A binder at this site must cover greasy and aromatic side chains while also satisfying nearby charges and loop backbone, whose polar groups need new partners once water is pushed away. The target is the ribosomal silencing factor RsfS from Pediococcus, and the binder is a two-helix miniprotein of 74 residues.

Target sequence: MNNEEKLELIVKAADSKRAENTVVLNVREISTLADYFIITSADSNRQVGAIADEILEKAKENNLEIRRIEGQRAAEWILIDLGDIVINVFQSDQRKYYNLEKLWSQADAVETTDWITE

Starting binder: DRRRRRYRRLPGALRRFQRRFLYRLAGLINRAGEAREAGDREESERLAEEAREVFEDGAERIAELLEEIEEVAQ

A model of the two together, with the target as the first chain:
Amino acid sequence: MNNEEKLELIVKAADSKRAENTVVLNVREISTLADYFIITSADSNRQVGAIADEILEKAKENNLEIRRIEGQRAAEWILIDLGDIVINVFQSDQRKYYNLEKLWSQADAVETTDWITE
Amino acid sequence: DRRRRRYRRLPGALRRFQRRFLYRLAGLINRAGEAREAGDREESERLAEEAREVFEDGAERIAELLEEIEEVAQ
């Protein structure tokens, strides 16, 4: 499964649980930790957990290696590390407060409109 | 693609630093949430302040890294 196929899988999984404001950043040129960041959010910690659970389920069904998961219990910010792709599921207030995605504002956004149902 | 090969060979220590920053920050933010849910207001505030400090230091380091990347790309 190439990176584009993985991005589609993950974005669709998040969308199926009504994740909001999903962004995919190509960080190959500006980061040493990954090729892509996926950032998404939900209004409640419970929904944040549900989004992460769906992503993990789809990743396991497709035999993707999950290197590390952080924050699953509290679900303020769940980080799922697949190696070349790092997924960040935020509770919405935490996303707004820290605005972490701005740190990579020079990264190119990957178009996701075909993967998201309105 | 020679750029992709050079990019993938960036020092592992730098890669570990960026991963440690993200993991540490996520940990502090999540622990602050746990403390808040448990009613431990003092601990929650202490963890949130530590998270802010870690974020500010890490943001400064990332900005330095981005400048270094631009210089190499010239």

Every structure and binding verdict here comes from computation, with no experimental measurement behind it. Mutations are always in the binder, and each variant is built on and compared with the incumbent, the best design so far.

Q: On the first helix, binder L22 nestles among target L33, F37, W77 and W104, and binder L25 leans on W77. Is any binding penalty predicted from L22N/L25W?

A: Yes, a large one, so the starting design stays. No reliable pose emerges. A polar amide probably suits this greasy patch poorly, and tryptophan may crowd it.

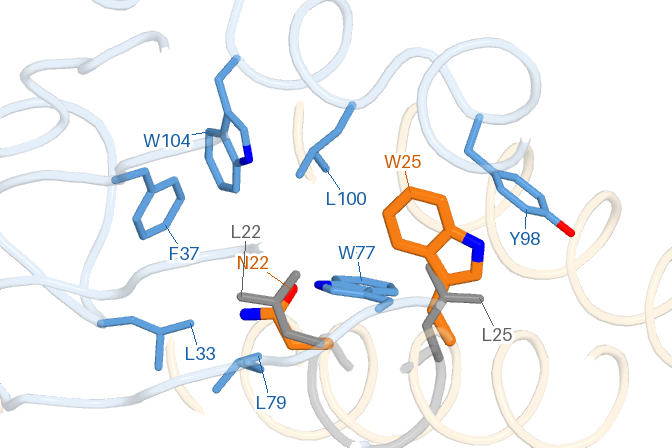
L22N/L25W near target L33, F37, W77 and W104, with old side chains gray, new ones orange and target residues blue. These views use one predicted model apiece and draw its polar contacts as dashes; the description keeps to bonds found in a majority of the models.

Q: Binder E37 has no lasting partner, while L66, on the second helix, rests against target I30. Which way does E37R/L66R move predicted binding?

A: Upward, and this variant becomes the incumbent. R37 forms a salt bridge with target E76 and hydrogen-bonds to the backbone of target A74, while R66 bonds to the backbone of target L103. Reversing the charge near E76 plausibly helps, though either arginine could be responsible.

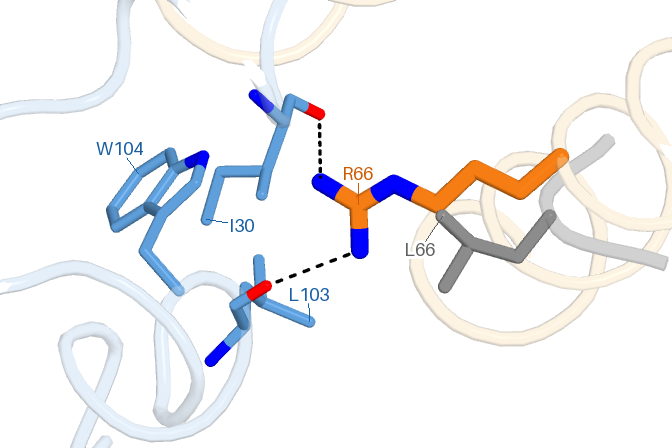
L66R near target I30, L103 and W104, with the old binder laid onto the new pose.

Q: Binder R15 touches and hydrogen-bonds to target T32. Binder N30 sits against target G71 and A74 and bonds to the backbone of target E76 and W77. Would ordering R15H/N30L be expected to give me a better binder?

A: No, a far worse one in the model, with no dependable pose, so the incumbent holds. Leucine cannot reproduce the amide's hydrogen bonds, a likely cause, although histidine may contribute.

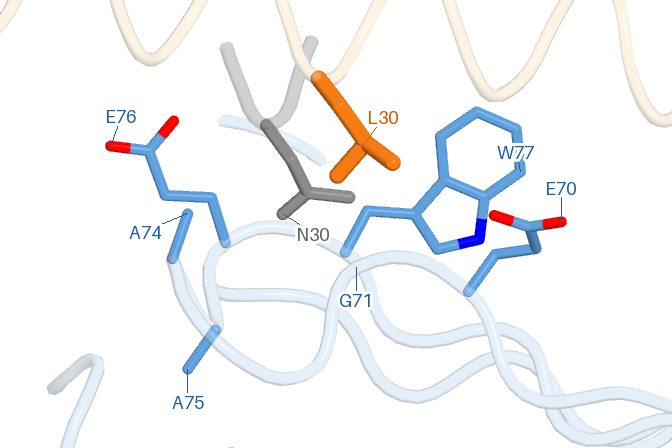
N30L beside target G71, A74, E76 and W77.

Q: Binder R19 pairs with target D81, lies near the like-charged target R67, and touches target L33, bonding to its backbone. Binder L22 now contacts target W77 and W104. Does R19M/L22F carry a predicted penalty?

A: Yes, and it is dropped. M19 still touches L33 but loses the salt bridge and hydrogen bond. F22 meets target L33, F37 and W104 but leaves W77. Added nonpolar surface apparently fails to repay these losses.

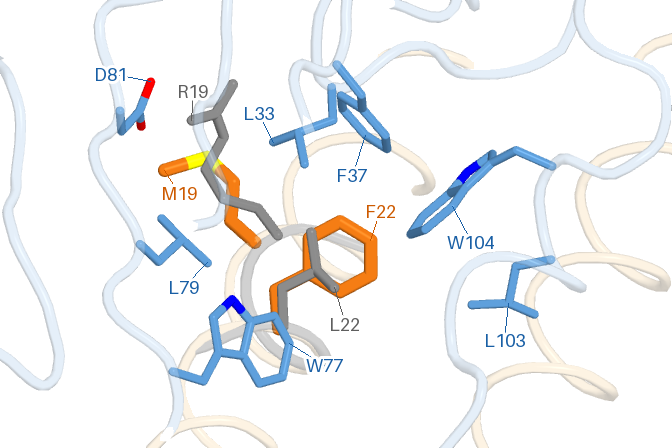
R19M/L22F among target L33, F37, W77, D81 and W104.

Q: Binder R15 lies against target T32, and binder I29 against target W77, Q94 and Y98. In which direction, if any, does R15W/I29T shift modelled binding?

A: There is no real shift, so the incumbent stays. W15 spreads over target S31, L33, A34, F37 and V86 but gives up T32. T29 loses W77 and gains a hydrogen bond to Y98. The gains and losses may cancel.

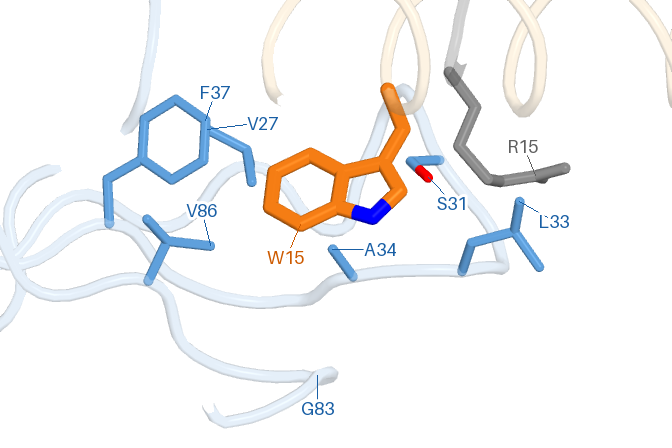
R15W near target S31, L33, A34, F37 and V86.

Q: On the second helix, binder F55 contacts target L100, K102 and L103, while binder A59 only grazes L103. Should I expect a better binder from F55Y/A59V?

A: No, an equivalent one is predicted, and it is set aside. Y55 moves to target Y98 and bonds to its backbone, while V59 settles against L103. Valine may be covering what the ring vacates.

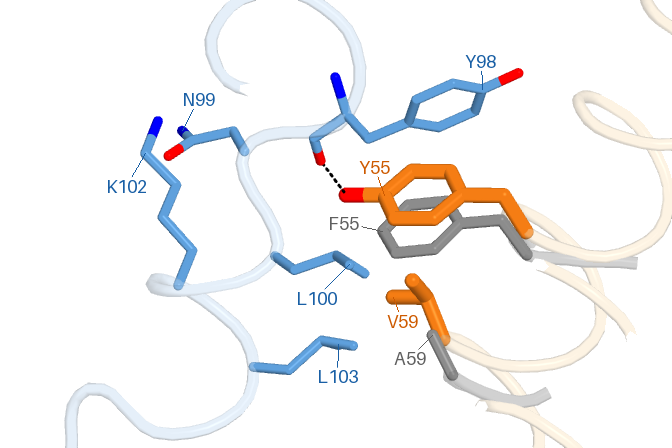
F55Y/A59V beside target Y98, L100, K102 and L103.

Q: The backbone of binder P11 hydrogen-bonds to target T32. Binder Y23 lies on target R68, L79 and D81, with a hydrogen bond to D81. Any predicted penalty from P11K/Y23F?

A: None; the model gives a bonus, and both mutations carry forward. K11 keeps the backbone bond and adds contact with T32. F23 lies on target R68, E70 and L79, so the tyrosine hydroxyl looks dispensable. Removing proline may also steady the helix, but the two effects cannot be separated.

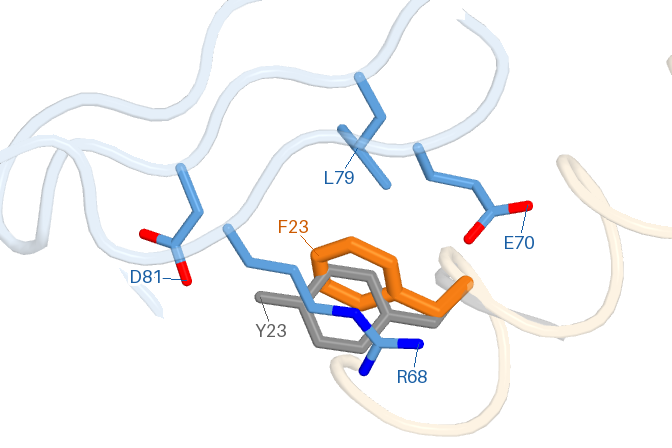
Y23F against target R68, E70, L79 and D81.

Q: Binder L25 touches target W77, and binder R66 bonds to the backbone of target L103. Which way does computed binding go with L25F/R66M?

A: Sharply downward, leaving the incumbent in place. F25 keeps W77 and reaches target L100, but M66 finds no stable partner. Binder Q18 also loses its bond to target W104, and binder F55 slips off target Y98. A ring at 25 may disturb the fit, compounding the lost arginine bond.

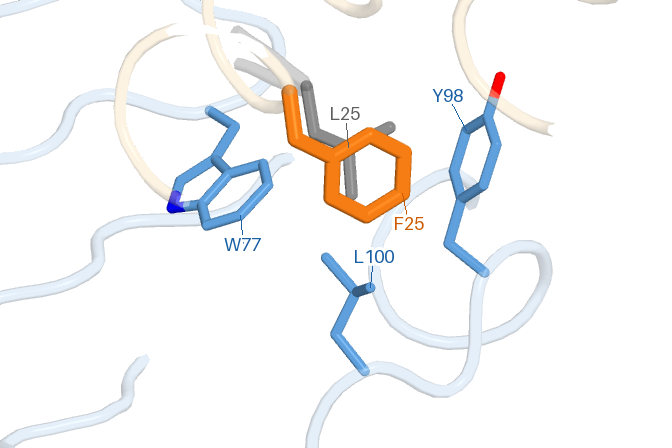
L25F near target W77, Y98 and L100.

Q: Binder L14 brushes target T32, while binder L22 sits against target W77 and L100. Would L14M/L22Q be predicted to beat what I have now?

A: No, it is modelled as worse and is discarded. M14 remains peripheral, and Q22 leaves both partners for target L33. Position 22 is the likelier cause: with asparagine, phenylalanine and glutamine all in poorer variants, both leucine's shape and its greasiness seem to matter.

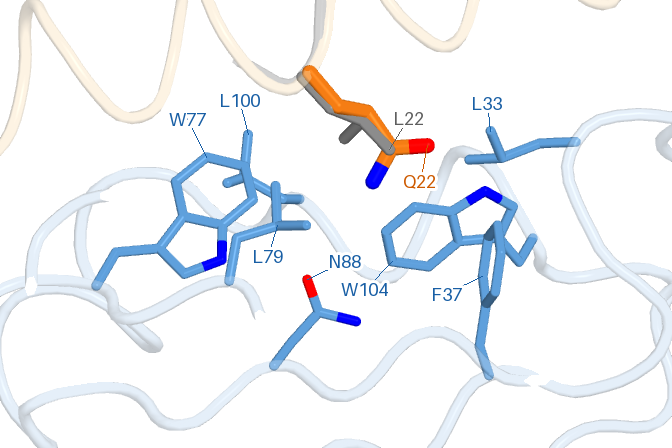
L22Q near target L33, W77, L100 and W104.

Q: Binder L14 skims target T32, and binder R37 engages target E76 and the backbone of target A74. Does the model charge a binding penalty for L14E/R37K?

A: It does, so the incumbent stands. E14 only brushes target I30 and T32, and K37 holds no lasting contact. Positive charge alone seems insufficient at 37, perhaps because lysine lacks arginine's reach and forked hydrogen-bonding tip. The new glutamate could also cost something.

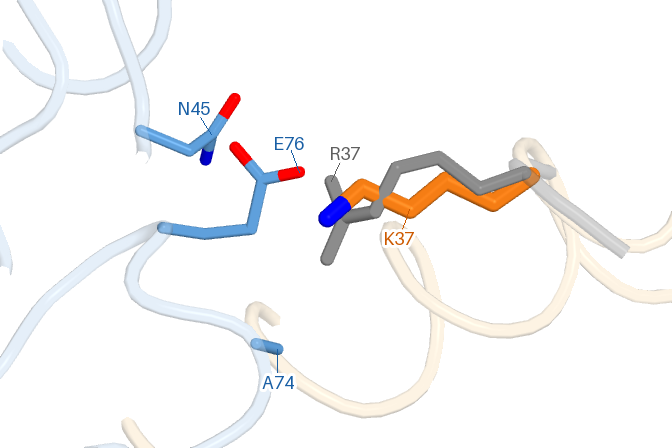
R37K near target A74 and E76.

Q: On the second helix, binder R52 just grazes target Y97 and Y98, and binder A63 has no regular partner. What direction does predicted binding take with R52D/A63L?

A: Upward, making this the new incumbent. D52 rests on Y97 and hydrogen-bonds to both tyrosines, whose hydroxyls are natural donors to a carboxylate. L63 stays clear of the target, so aspartate is the likelier source, though leucine could help the binder's own fold.

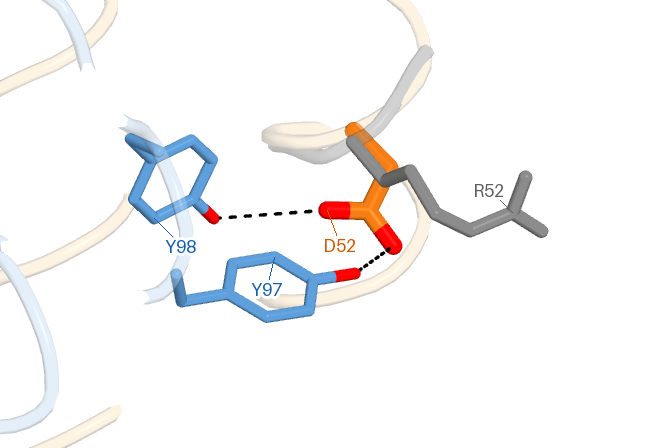
R52D beside target Y97 and Y98.

Q: Binder R15 touches target T32 and bonds to it through its own backbone, while binder I29 contacts target W77, Q94 and Y98. Is R15K/I29V expected to be a better order?

A: No, it is predicted to be equivalent and is not kept. Both new residues retain the old partners. A backbone bond needs no particular side chain, and valine is evidently large enough at 29.

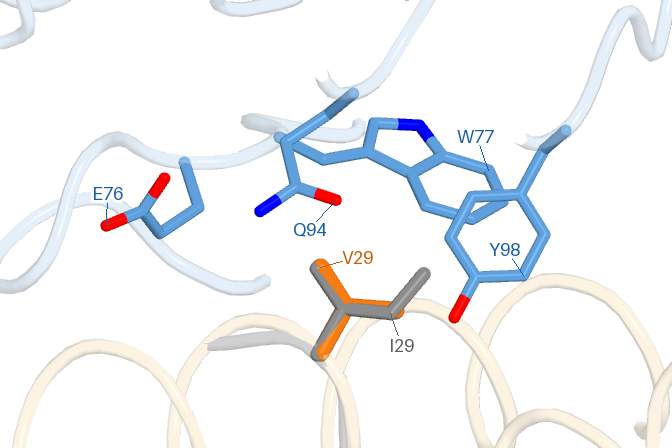
I29V against target W77, Q94 and Y98.

Q: Binder N30 hydrogen-bonds to the backbone of target E76 and W77, and binder D52 to target Y97 and Y98. Any modelled penalty from N30I/D52N?

A: Yes, a heavy one, and the incumbent remains. The model finds no trustworthy pose. As with leucine earlier, a nonpolar residue at 30 would leave target backbone groups unpaired, though losing the charge at 52 may add to the damage.

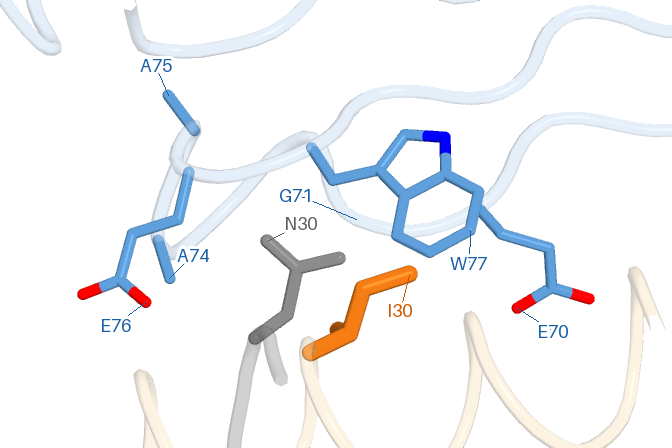
N30I beside target G71, A74, E76 and W77.

Q: Binder R37 holds target E76 and A74, while binder D52 holds target Y97 and Y98. For R37P/D52G, which way does predicted binding move?

A: Downward, so neither mutation is adopted. P37 has no persistent contact, and G52 merely grazes Y98. Both sets of polar links are gone, and proline and glycine also tend to destabilize helices.

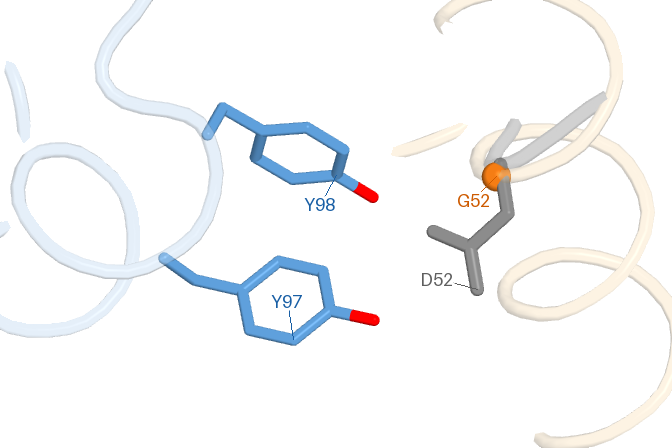
D52G near target Y97 and Y98.

Q: Binder R15 contacts target T32. Binder Q18 touches target S31 and L33, hydrogen-bonding to the S31 backbone and to target W104. Would R15K/Q18E give me a better binder, by prediction?

A: No, a comparable one, so the incumbent stays. K15 keeps T32, and E18 bonds to S31, W104 and the backbone of T32 and L33. The extra bonds bring no predicted gain, perhaps because stripping water from a carboxylate offsets them.

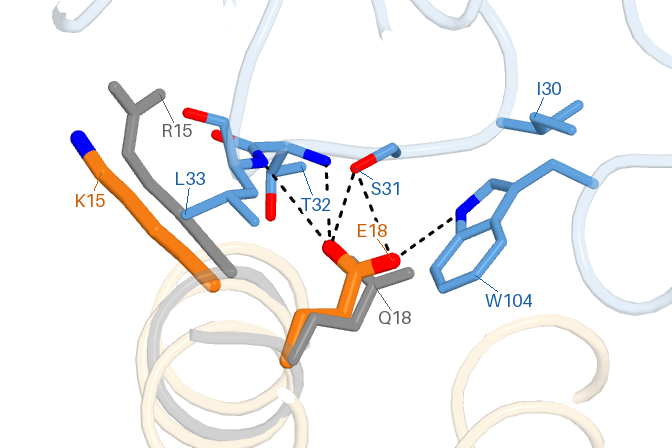
R15K/Q18E near target S31, T32, L33 and W104.

Q: Binder R15 rests on target T32, and binder V54 has no consistent target contact. Is a penalty predicted from R15K/V54T?

A: None, and no bonus either, so the incumbent is unchanged. K15 preserves the hold on T32, and T54 stays off the interface, which probably explains the tie.

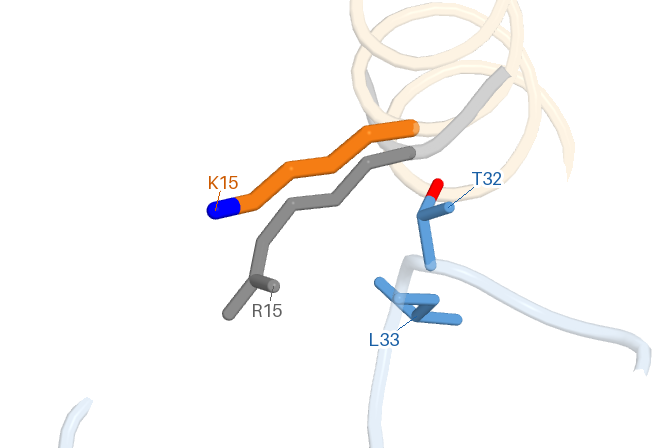
R15K beside target T32 and L33.

The best design overall is P11K/Y23F/E37R/R52D/A63L/L66R, predicted to bind far better than the start, with a confidently modelled interface.

Final binder: DRRRRRYRRLKGALRRFQRRFLFRLAGLINRAGEARRAGDREESERLAEEADEVFEDGAERILELREEIEEVAQ

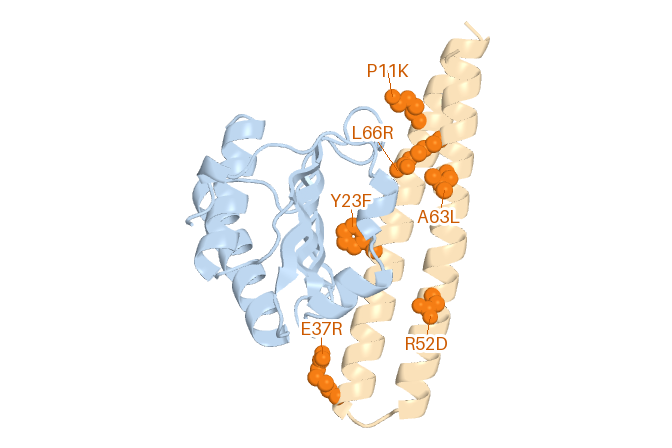
The final complex, with the target pale blue, the binder pale orange and side chains changed from the start as orange spheres.

The predictions favor a nonpolar center of modest side chains: leucine at binder positions 22 and 25, and isoleucine or valine at 29, all against target W77. Phenylalanines at binder 21 and 55 cover the patch around target L100, and another at 23 lies over target R68 and L79.

Around this center, they favor specific polar partners: binder N30 for the backbone of target E76 and W77, binder R19 for target D81, binder R37 for target E76, binder D52 for target Y97 and Y98, and binder R66 for the backbone of target L103. Binder position 15 accepts lysine or tryptophan, and 18 accepts glutamine or glutamate.

Because mutations come in pairs, individual roles remain inferences. Even so, the predictions argue against nonpolar residues at 30, polar ones at 22, aromatic rings at 22 or 25, and giving up the charged side chains at 19, 37, 52 and 66.